Mutations in a nanobody against a DUF600 domain-containing protein

An aspartate in a short loop, flanked by a leucine and a glycine, was the landmark of this site on a DUF600 domain-containing protein from Bacteroidota. Nearby helices offered a mixture of hydrophobic and acidic side chains. The binder was a nanobody, numbered here sequentially rather than by an antibody scheme. Structures and outcomes were all computed, with predicted interface quality standing in for measured affinity.

Target sequence: MTIDEIYLSIAKNITDVIKEDWQSAVLRLEVLDGMVSNTGVYYQEKGLERQLDVEEFDFQLTFDIMELHHITTEGNGDKWNRAVYTLSSDGKFNMEFIWDQDLQDEVERLAKE

Starting nanobody: EVQLVESGGGVVQPGRSLRLSCAASGFRLRGHIVHWVRQAPGKGLEWIGYIAILGTTLYNPSLKSLVTISRDDSTNTLYLQMNSLRAEDTAIYYCAKPSDPLSFGPRISRLDYWGKGTLVTVSS

Folding the sequences together gives this model.
Amino acid sequence: MTIDEIYLSIAKNITDVIKEDWQSAVLRLEVLDGMVSNTGVYYQEKGLERQLDVEEFDFQLTFDIMELHHITTEGNGDKWNRAVYTLSSDGKFNMEFIWDQDLQDEVERLAKE
Amino acid sequence: EVQLVESGGGVVQPGRSLRLSCAASGFRLRGHIVHWVRQAPGKGLEWIGYIAILGTTLYNPSLKSLVTISRDDSTNTLYLQMNSLRAEDTAIYYCAKPSDPLSFGPRISRLDYWGKGTLVTVSS
């Protein structure tokens, strides 16, 4: 599965769970300890914020995000454990990968116990 | 030396439950992700699931209601509890791990260390 196919999978899951008119959506990912956590919101006209129903995402998306993490961190790739995916209703998107060192330090401490 | 040894297999009747064990040596289970995988006669490998370092479980969606994975860090042993067994659950059951601790997810091709497996036969 390619990175572009994974980005399309994310976009499909977002659009599938929004049942109202919308302008943009923000999905926040946390990849921690071999697991994926999702939270997100979408915005309507005049900036009205609604919660994304992330519990309705296809479970396959979890595997797609794990594959994304593997591809993008393999070899000389930059590390990340958080990401922000932004999607506009016209289909344009952006992905920002983030390294949270405090989060990584806590996982490493617990793995040593 | 990393070793994984499965046990607890045998012949069981349909509808029964069975718990398999995976004894680990040469590393601590708490710091590693170890997977359960099975292979039915004449079939390819099927990923079952794993328990993450912090104790959260991830399962193959098709098996989620049938299996529970747990870990006992004091005995360095991984468990697979299987319920309501059917003839199609007849398989060799393996525990396996990647060599790279940053390698995770359900990709069987990334698993480098394997046990010899334990046979479960569900007789109908």
């Amino acid at each position: 599965m390619t990175i572009d196919e994974i980005y399309l999978s994310i976009a499909k899951n977002i659009t599938d769970v929004i049942k109202e008119d919308w302008q943009s959506a923000v999905l926040r990912l946390e990849v921690l300890d071999g697991m994926v956590s999702n939270t997100g919101v979408y915005y309507q006209e005049k900036g009205l914020e609604r919660q994304l129903d992330v519990e309705e995402f296809d479970f396959q998306l979890t595997f797609d995000i794990m594959e994304l993490h593997h591809i993008t961190t393999e070899g000389n790739g930059d590390k990340w454990n958080r990401a922000v995916y932004t999607l506009s209703s016209d289909g344009k998107f952006n992905m920002e990968f983030i390294w949270d060192q405090d989060l990584q330090d806590e996982v490493e401490r617990l793995a040593k116990e | 030396e990393v070793q994984l040894v499965e046990s607890g297999g045998g012949v069981v009747q349909p509808g029964r439950s069975l718990r398999l064990s995976c004894a680990a040596s040469g590393f601590r289970l708490r710091g590693h992700i170890v997977h359960w995988v099975r292979q039915a006669p004449g079939k390819g490998l099927e990923w079952i699931g794993y328990i993450a370092i912090l104790g959260t479980t991830l399962y193959n969606p098709s098996l989620k209601s049938l299996v529970t994975i747990s870990r006992d860090d004091s005995t360095n042993t991984l468990y697979l509890q299987m319920n309501s067994l059917r003839a199609e659950d007849t398989a060799i059951y393996y525990c396996a791990k990647p060599s790279d601790p940053l390698s995770f997810g359900p990709r069987i091709s990334r698993l480098d260390y394997w046990g010899k497996g334990t046979l479960v036969t569900v007789s109908s």

In the starting model, CDR2 lay against that aspartate, D33, and its neighbours G34 and M35. CDR3 reached the target helix bearing F63, M66, E67, H69 and H70, while CDR1 met the target's C-terminal E113. Each candidate was made from the template, meaning the best design up to that point, and compared with it.

1. The predicted binding outcome for L102F, with the starting template as the point of comparison, was a wash. This CDR3 leucine had no lasting contact with the target, and the phenylalanine only grazed target H70. The larger ring apparently found little to bury itself against, and it was not kept.

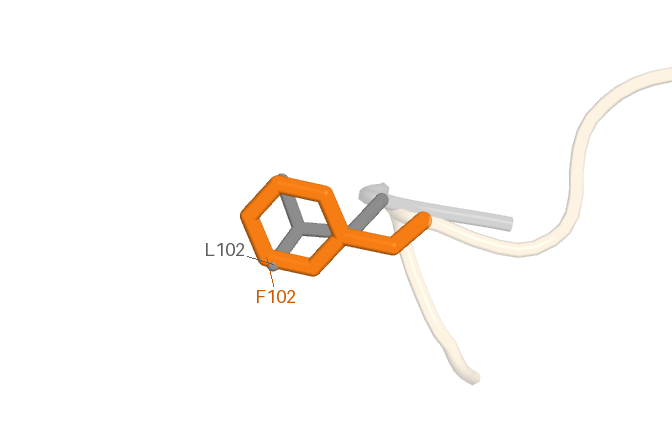
L102F, with no target residue near enough to draw; close-ups show the old side chain in gray, the new one in orange and target residues in blue. Only one of the repeated predictions is pictured each time, with dashes for its possible hydrogen bonds; the text follows the consensus of the predictions, so the two can differ.

2. With L54K, the nanobody was expected to bind the target less avidly. In CDR2, L54 had rested against target D33 and L110 while its backbone hydrogen-bonded to D33. A lysine beside an aspartate looked attractive, but the candidate could not be placed reliably on the target, so nothing showed that the charges paired. Leucine stayed.

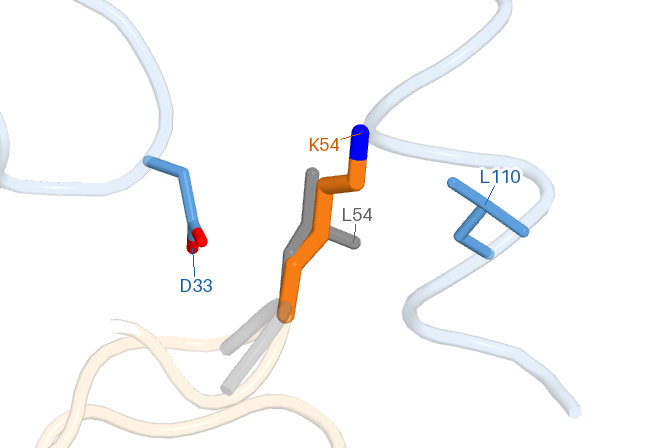
L54K laid onto the earlier design's pose, with target D33 and L110.

3. The computed outcome of R110L was a loss of binding to the target. This CDR3 arginine had formed a salt bridge with target E67 and leaned on H70. The mutant had no trustworthy binding geometry, but leucine cannot supply that charge pairing, which was a likely cause. Arginine was retained.

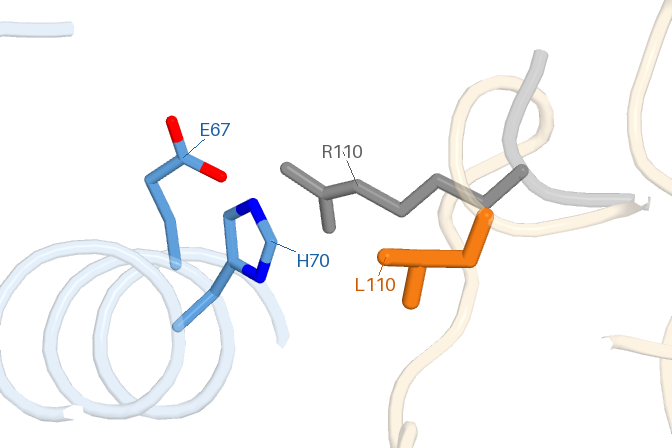
R110L, shown with target E67 and H70.

4. For L54N, set against the template, the predicted result was a loss. The model gave no dependable arrangement of the complex. Asparagine is polar and has little hydrocarbon surface, so it may have been unable to replace the CDR2 leucine's packing against target L110. The template was unchanged.

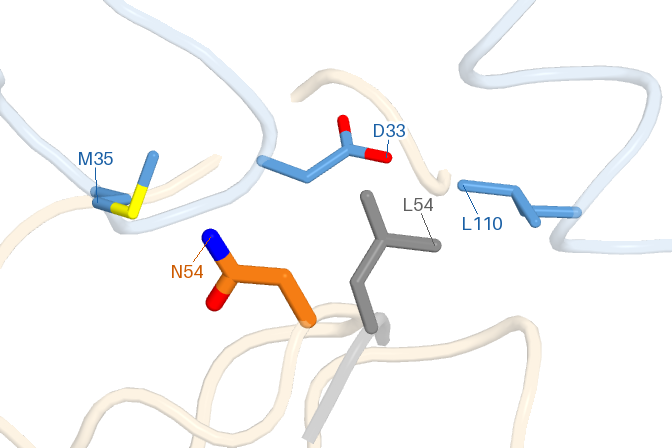
L54N beside target D33, M35 and L110.

5. With P106I, the nanobody was modelled as holding the target less tightly. The CDR3 proline had sat against the ring of target F63, whereas the isoleucine's position was uncertain. Since both side chains are hydrophobic, proline's compact shape or its restraint on the loop backbone probably mattered. It stayed in place.

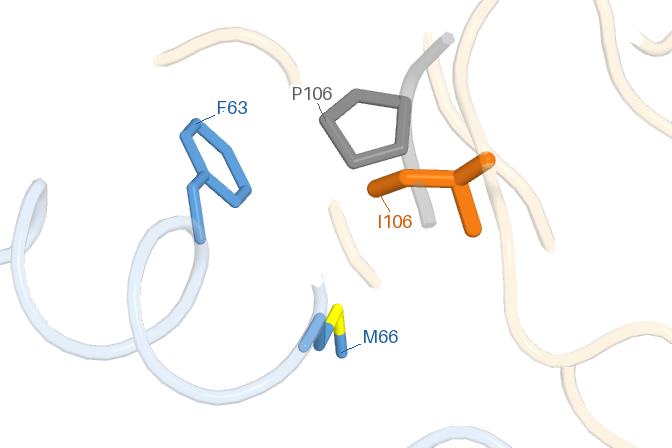
P106I laid onto the earlier design's pose, with target F63 and M66.

6. The outcome of I33Q was a drop in predicted binding. This CDR1 isoleucine had only brushed target D33 and G34, and the mutant settled into no convincing complex. Such light contacts did not explain the loss, although the isoleucine may have helped support the nanobody's own loops. The mutation was discarded.

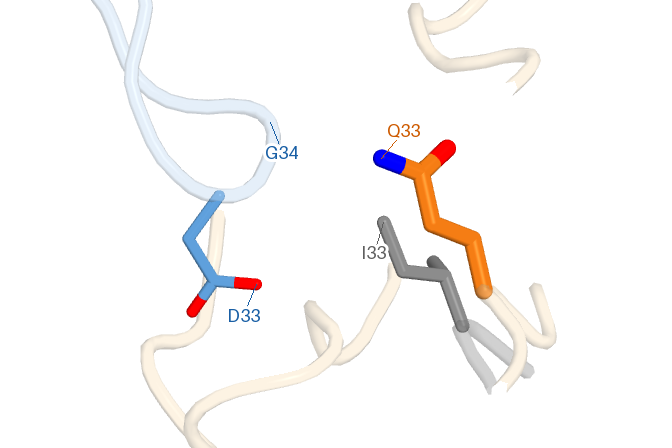
I33Q next to target D33 and G34.

7. Relative to the template, the computed binding outcome for A52Y was a loss. The small CDR2 alanine had fitted against target D33 and M35. No reliable placement emerged with tyrosine, plausibly because its ring needed room where the two loops approached closely. Alanine was kept.

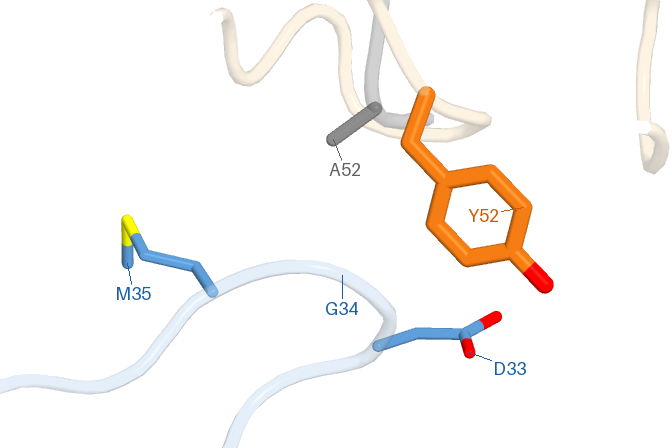
A52Y with target D33, G34 and M35.

8. With L54R, the nanobody was predicted to bind more avidly, and this became the template. Arginine preserved the backbone hydrogen bond to target D33 and the packing on D33 and L110, while adding a salt bridge to D33 and contact with target V107. Charge alone was an unlikely explanation, given the result with lysine. Arginine's reach and flat guanidinium group may have let it pack and pair with the acid at once.

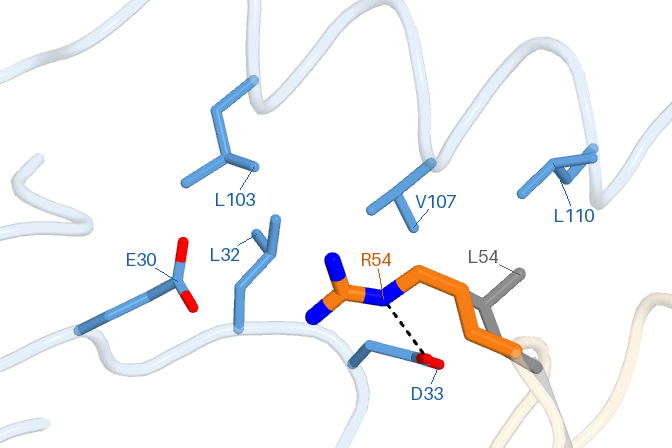
L54R among target E30, L32, D33, L103, V107 and L110.

9. The modelled outcome of R54T + L102Y was a loss of binding. In CDR2, threonine hydrogen-bonded to target D33 but gave up the salt bridge and the contacts with V107 and L110. In CDR3, tyrosine skimmed target Q104, as leucine had, and also E108. Nanobody R30 lost its salt bridge to target E113 too. The contacts pointed toward position 54, but the mutations were not separated, and neither was kept.

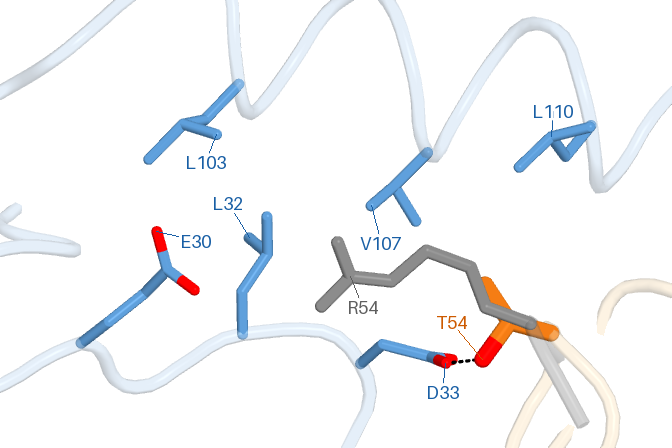
R54T among target E30, L32, D33, L103, V107 and L110.

10. The predicted binding outcome for T56S + L102F, compared with the template, was a gain, and both were carried forward. The CDR2 serine lay on target M35 as threonine had, and the CDR3 phenylalanine, like leucine, scarcely reached target Q104. Nanobody L58 lost contact with target F59. None of this explained the improvement. L102F alone had been neutral, which hinted at T56S, but that was on an earlier template.

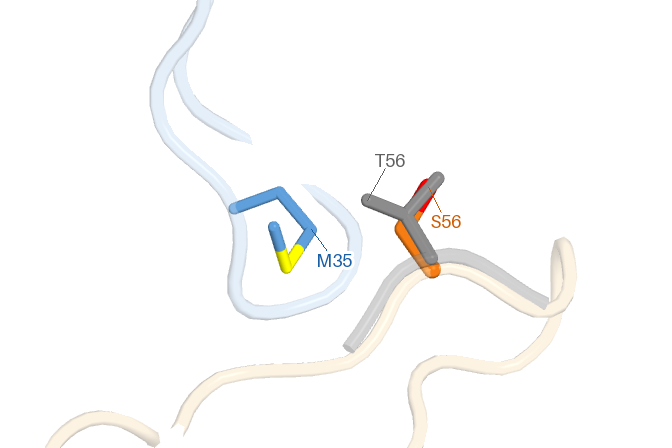
T56S beside target M35.

11. With I53H, the nanobody was expected to bind far less avidly. Histidine kept this CDR2 position's backbone hydrogen bond to target D33 and added side-chain bonding and packing there, but abandoned target A111. Nanobody R54 also came off target V107, and nanobody F104 off target H69, although F102 gained contact with target E108. The new polar contact seemingly could not repay the disturbed packing, and isoleucine stayed.

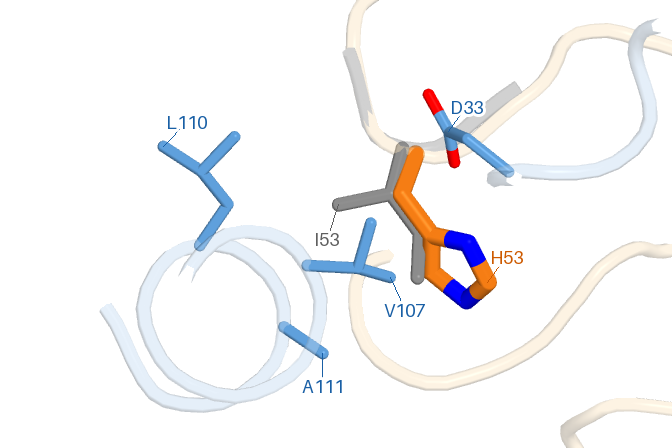
I53H with target D33, V107, L110 and A111.

12. The computed outcome of G105Y was weaker binding. The CDR3 glycine had hardly met target M66, whereas tyrosine hydrogen-bonded to target H69 and T73 and pressed against H69 and H70. Nanobody F102 also gained target E108. However, nanobody F104, R110 and R30 lost their packing on target H69, H70 and E113, respectively. The ring appeared to win its contacts at the expense of existing ones, and it was not kept.

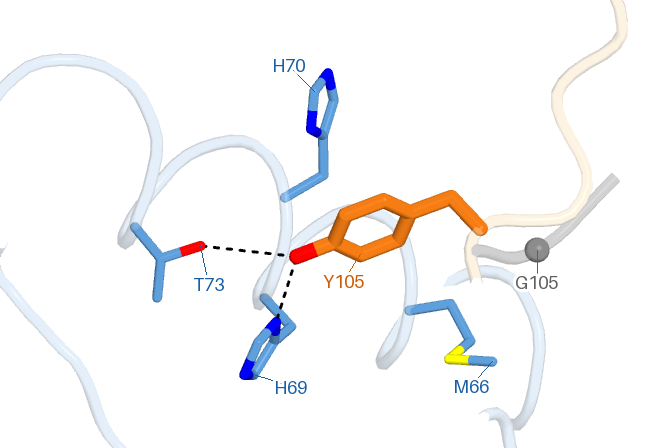
G105Y with target M66, H69, H70 and T73.

13. For R30Q, judged against the template, the predicted result was a loss. This CDR1 arginine had hydrogen-bonded to the backbone of target L110 and E113, lain against A111 and E113, and formed a salt bridge with E113. The shorter, neutral glutamine only glanced off L110 and E113. New packing between nanobody I53 and target L110 was apparently too little compensation, so arginine remained.

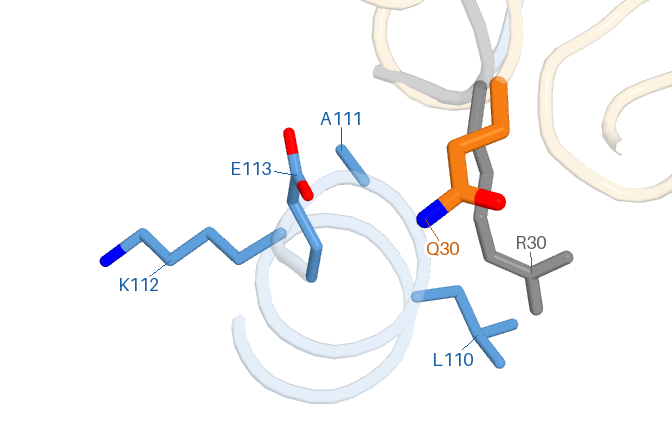
R30Q beside target L110, A111, K112 and E113.

14. With S109D, the nanobody was predicted to hold the target more tightly, and the mutation entered the template. Neither serine nor aspartate made a persistent target contact from this CDR3 position. Elsewhere, nanobody I53 settled against target L110, and nanobody F104 against target L32. The benefit was presumably indirect, perhaps through the conformation of CDR3.

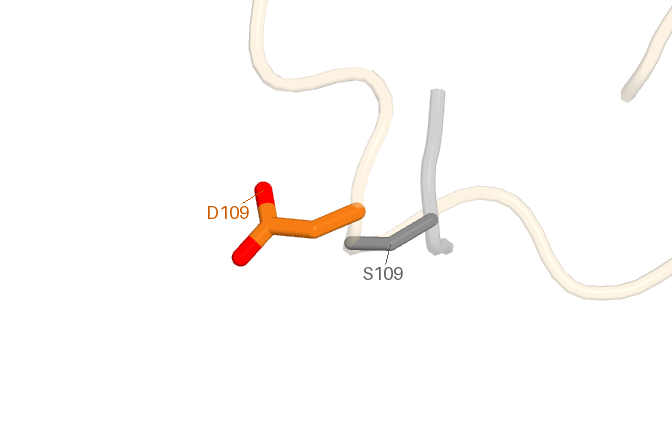
S109D, with no target residue close enough to be drawn.

15. The modelled outcome of I108V was a gain in binding, and it was carried forward. This CDR3 position also lacked any stable contact with the target, before or after. The contact gained was between nanobody I33 and target D33. Trimming the side chain may have let the loops sit differently, though the contacts did not establish how.

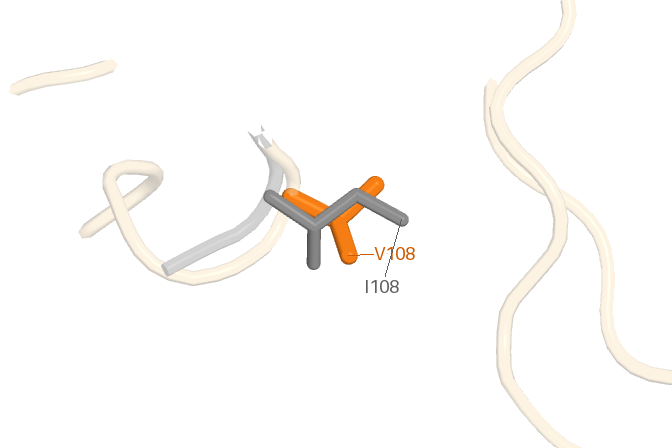
I108V, with no target residue within drawing distance.

16. The predicted binding outcome for F104S, relative to the template, was a loss. The CDR3 phenylalanine had nestled among target V31, L32, G34, M66 and H69, while serine merely brushed G34. Nanobody I33 also lost its packing on target D33. A small polar side chain most likely left this largely hydrophobic hollow unfilled, and phenylalanine was retained.

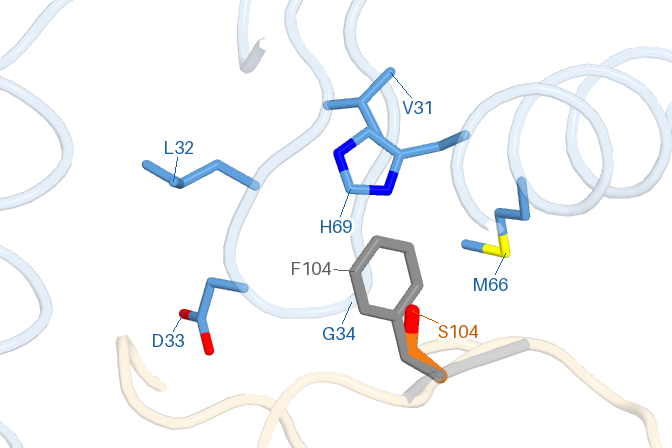
F104S among target V31, L32, D33, G34, M66 and H69.

The best design was candidate 15, carrying L54R + T56S + L102F + I108V + S109D. Its predicted binding was far better than that of the starting nanobody, and its interface was modelled with confidence.

Final nanobody: EVQLVESGGGVVQPGRSLRLSCAASGFRLRGHIVHWVRQAPGKGLEWIGYIAIRGSTLYNPSLKSLVTISRDDSTNTLYLQMNSLRAEDTAIYYCAKPSDPFSFGPRVDRLDYWGKGTLVTVSS

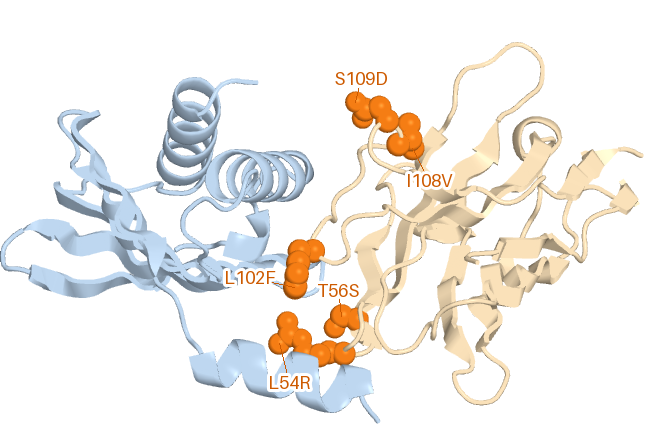
The whole final complex, with the target in pale blue, the nanobody in pale orange and side chains that differ from the start as orange spheres.

The predictions favored a binder that gripped the target's D33 loop with CDR2, using a small residue at 52, a hydrophobic one at 53 and arginine at 54. In the final model that arginine paired with target E30 and D33 while lying against V107 and L110. On either side, the binder did best with positive charges facing target acids, R30 toward E113 and R110 toward E67, where binder R107 also paired.

For the hydrophobic surface, the predictions favored binder F104 between the target's strand and helix, and binder P106 on target F63. Binder W47, L58 and P61 also covered F63, though they were never varied. Away from direct contact, valine at 108 and aspartate at 109 were preferred in CDR3. The changes to avoid in the binder were tyrosine's bulk at 52 or 105, polar replacements at 33, 53 or 104, lysine or asparagine at 54, and removal of P106 or the arginines at 30 and 110.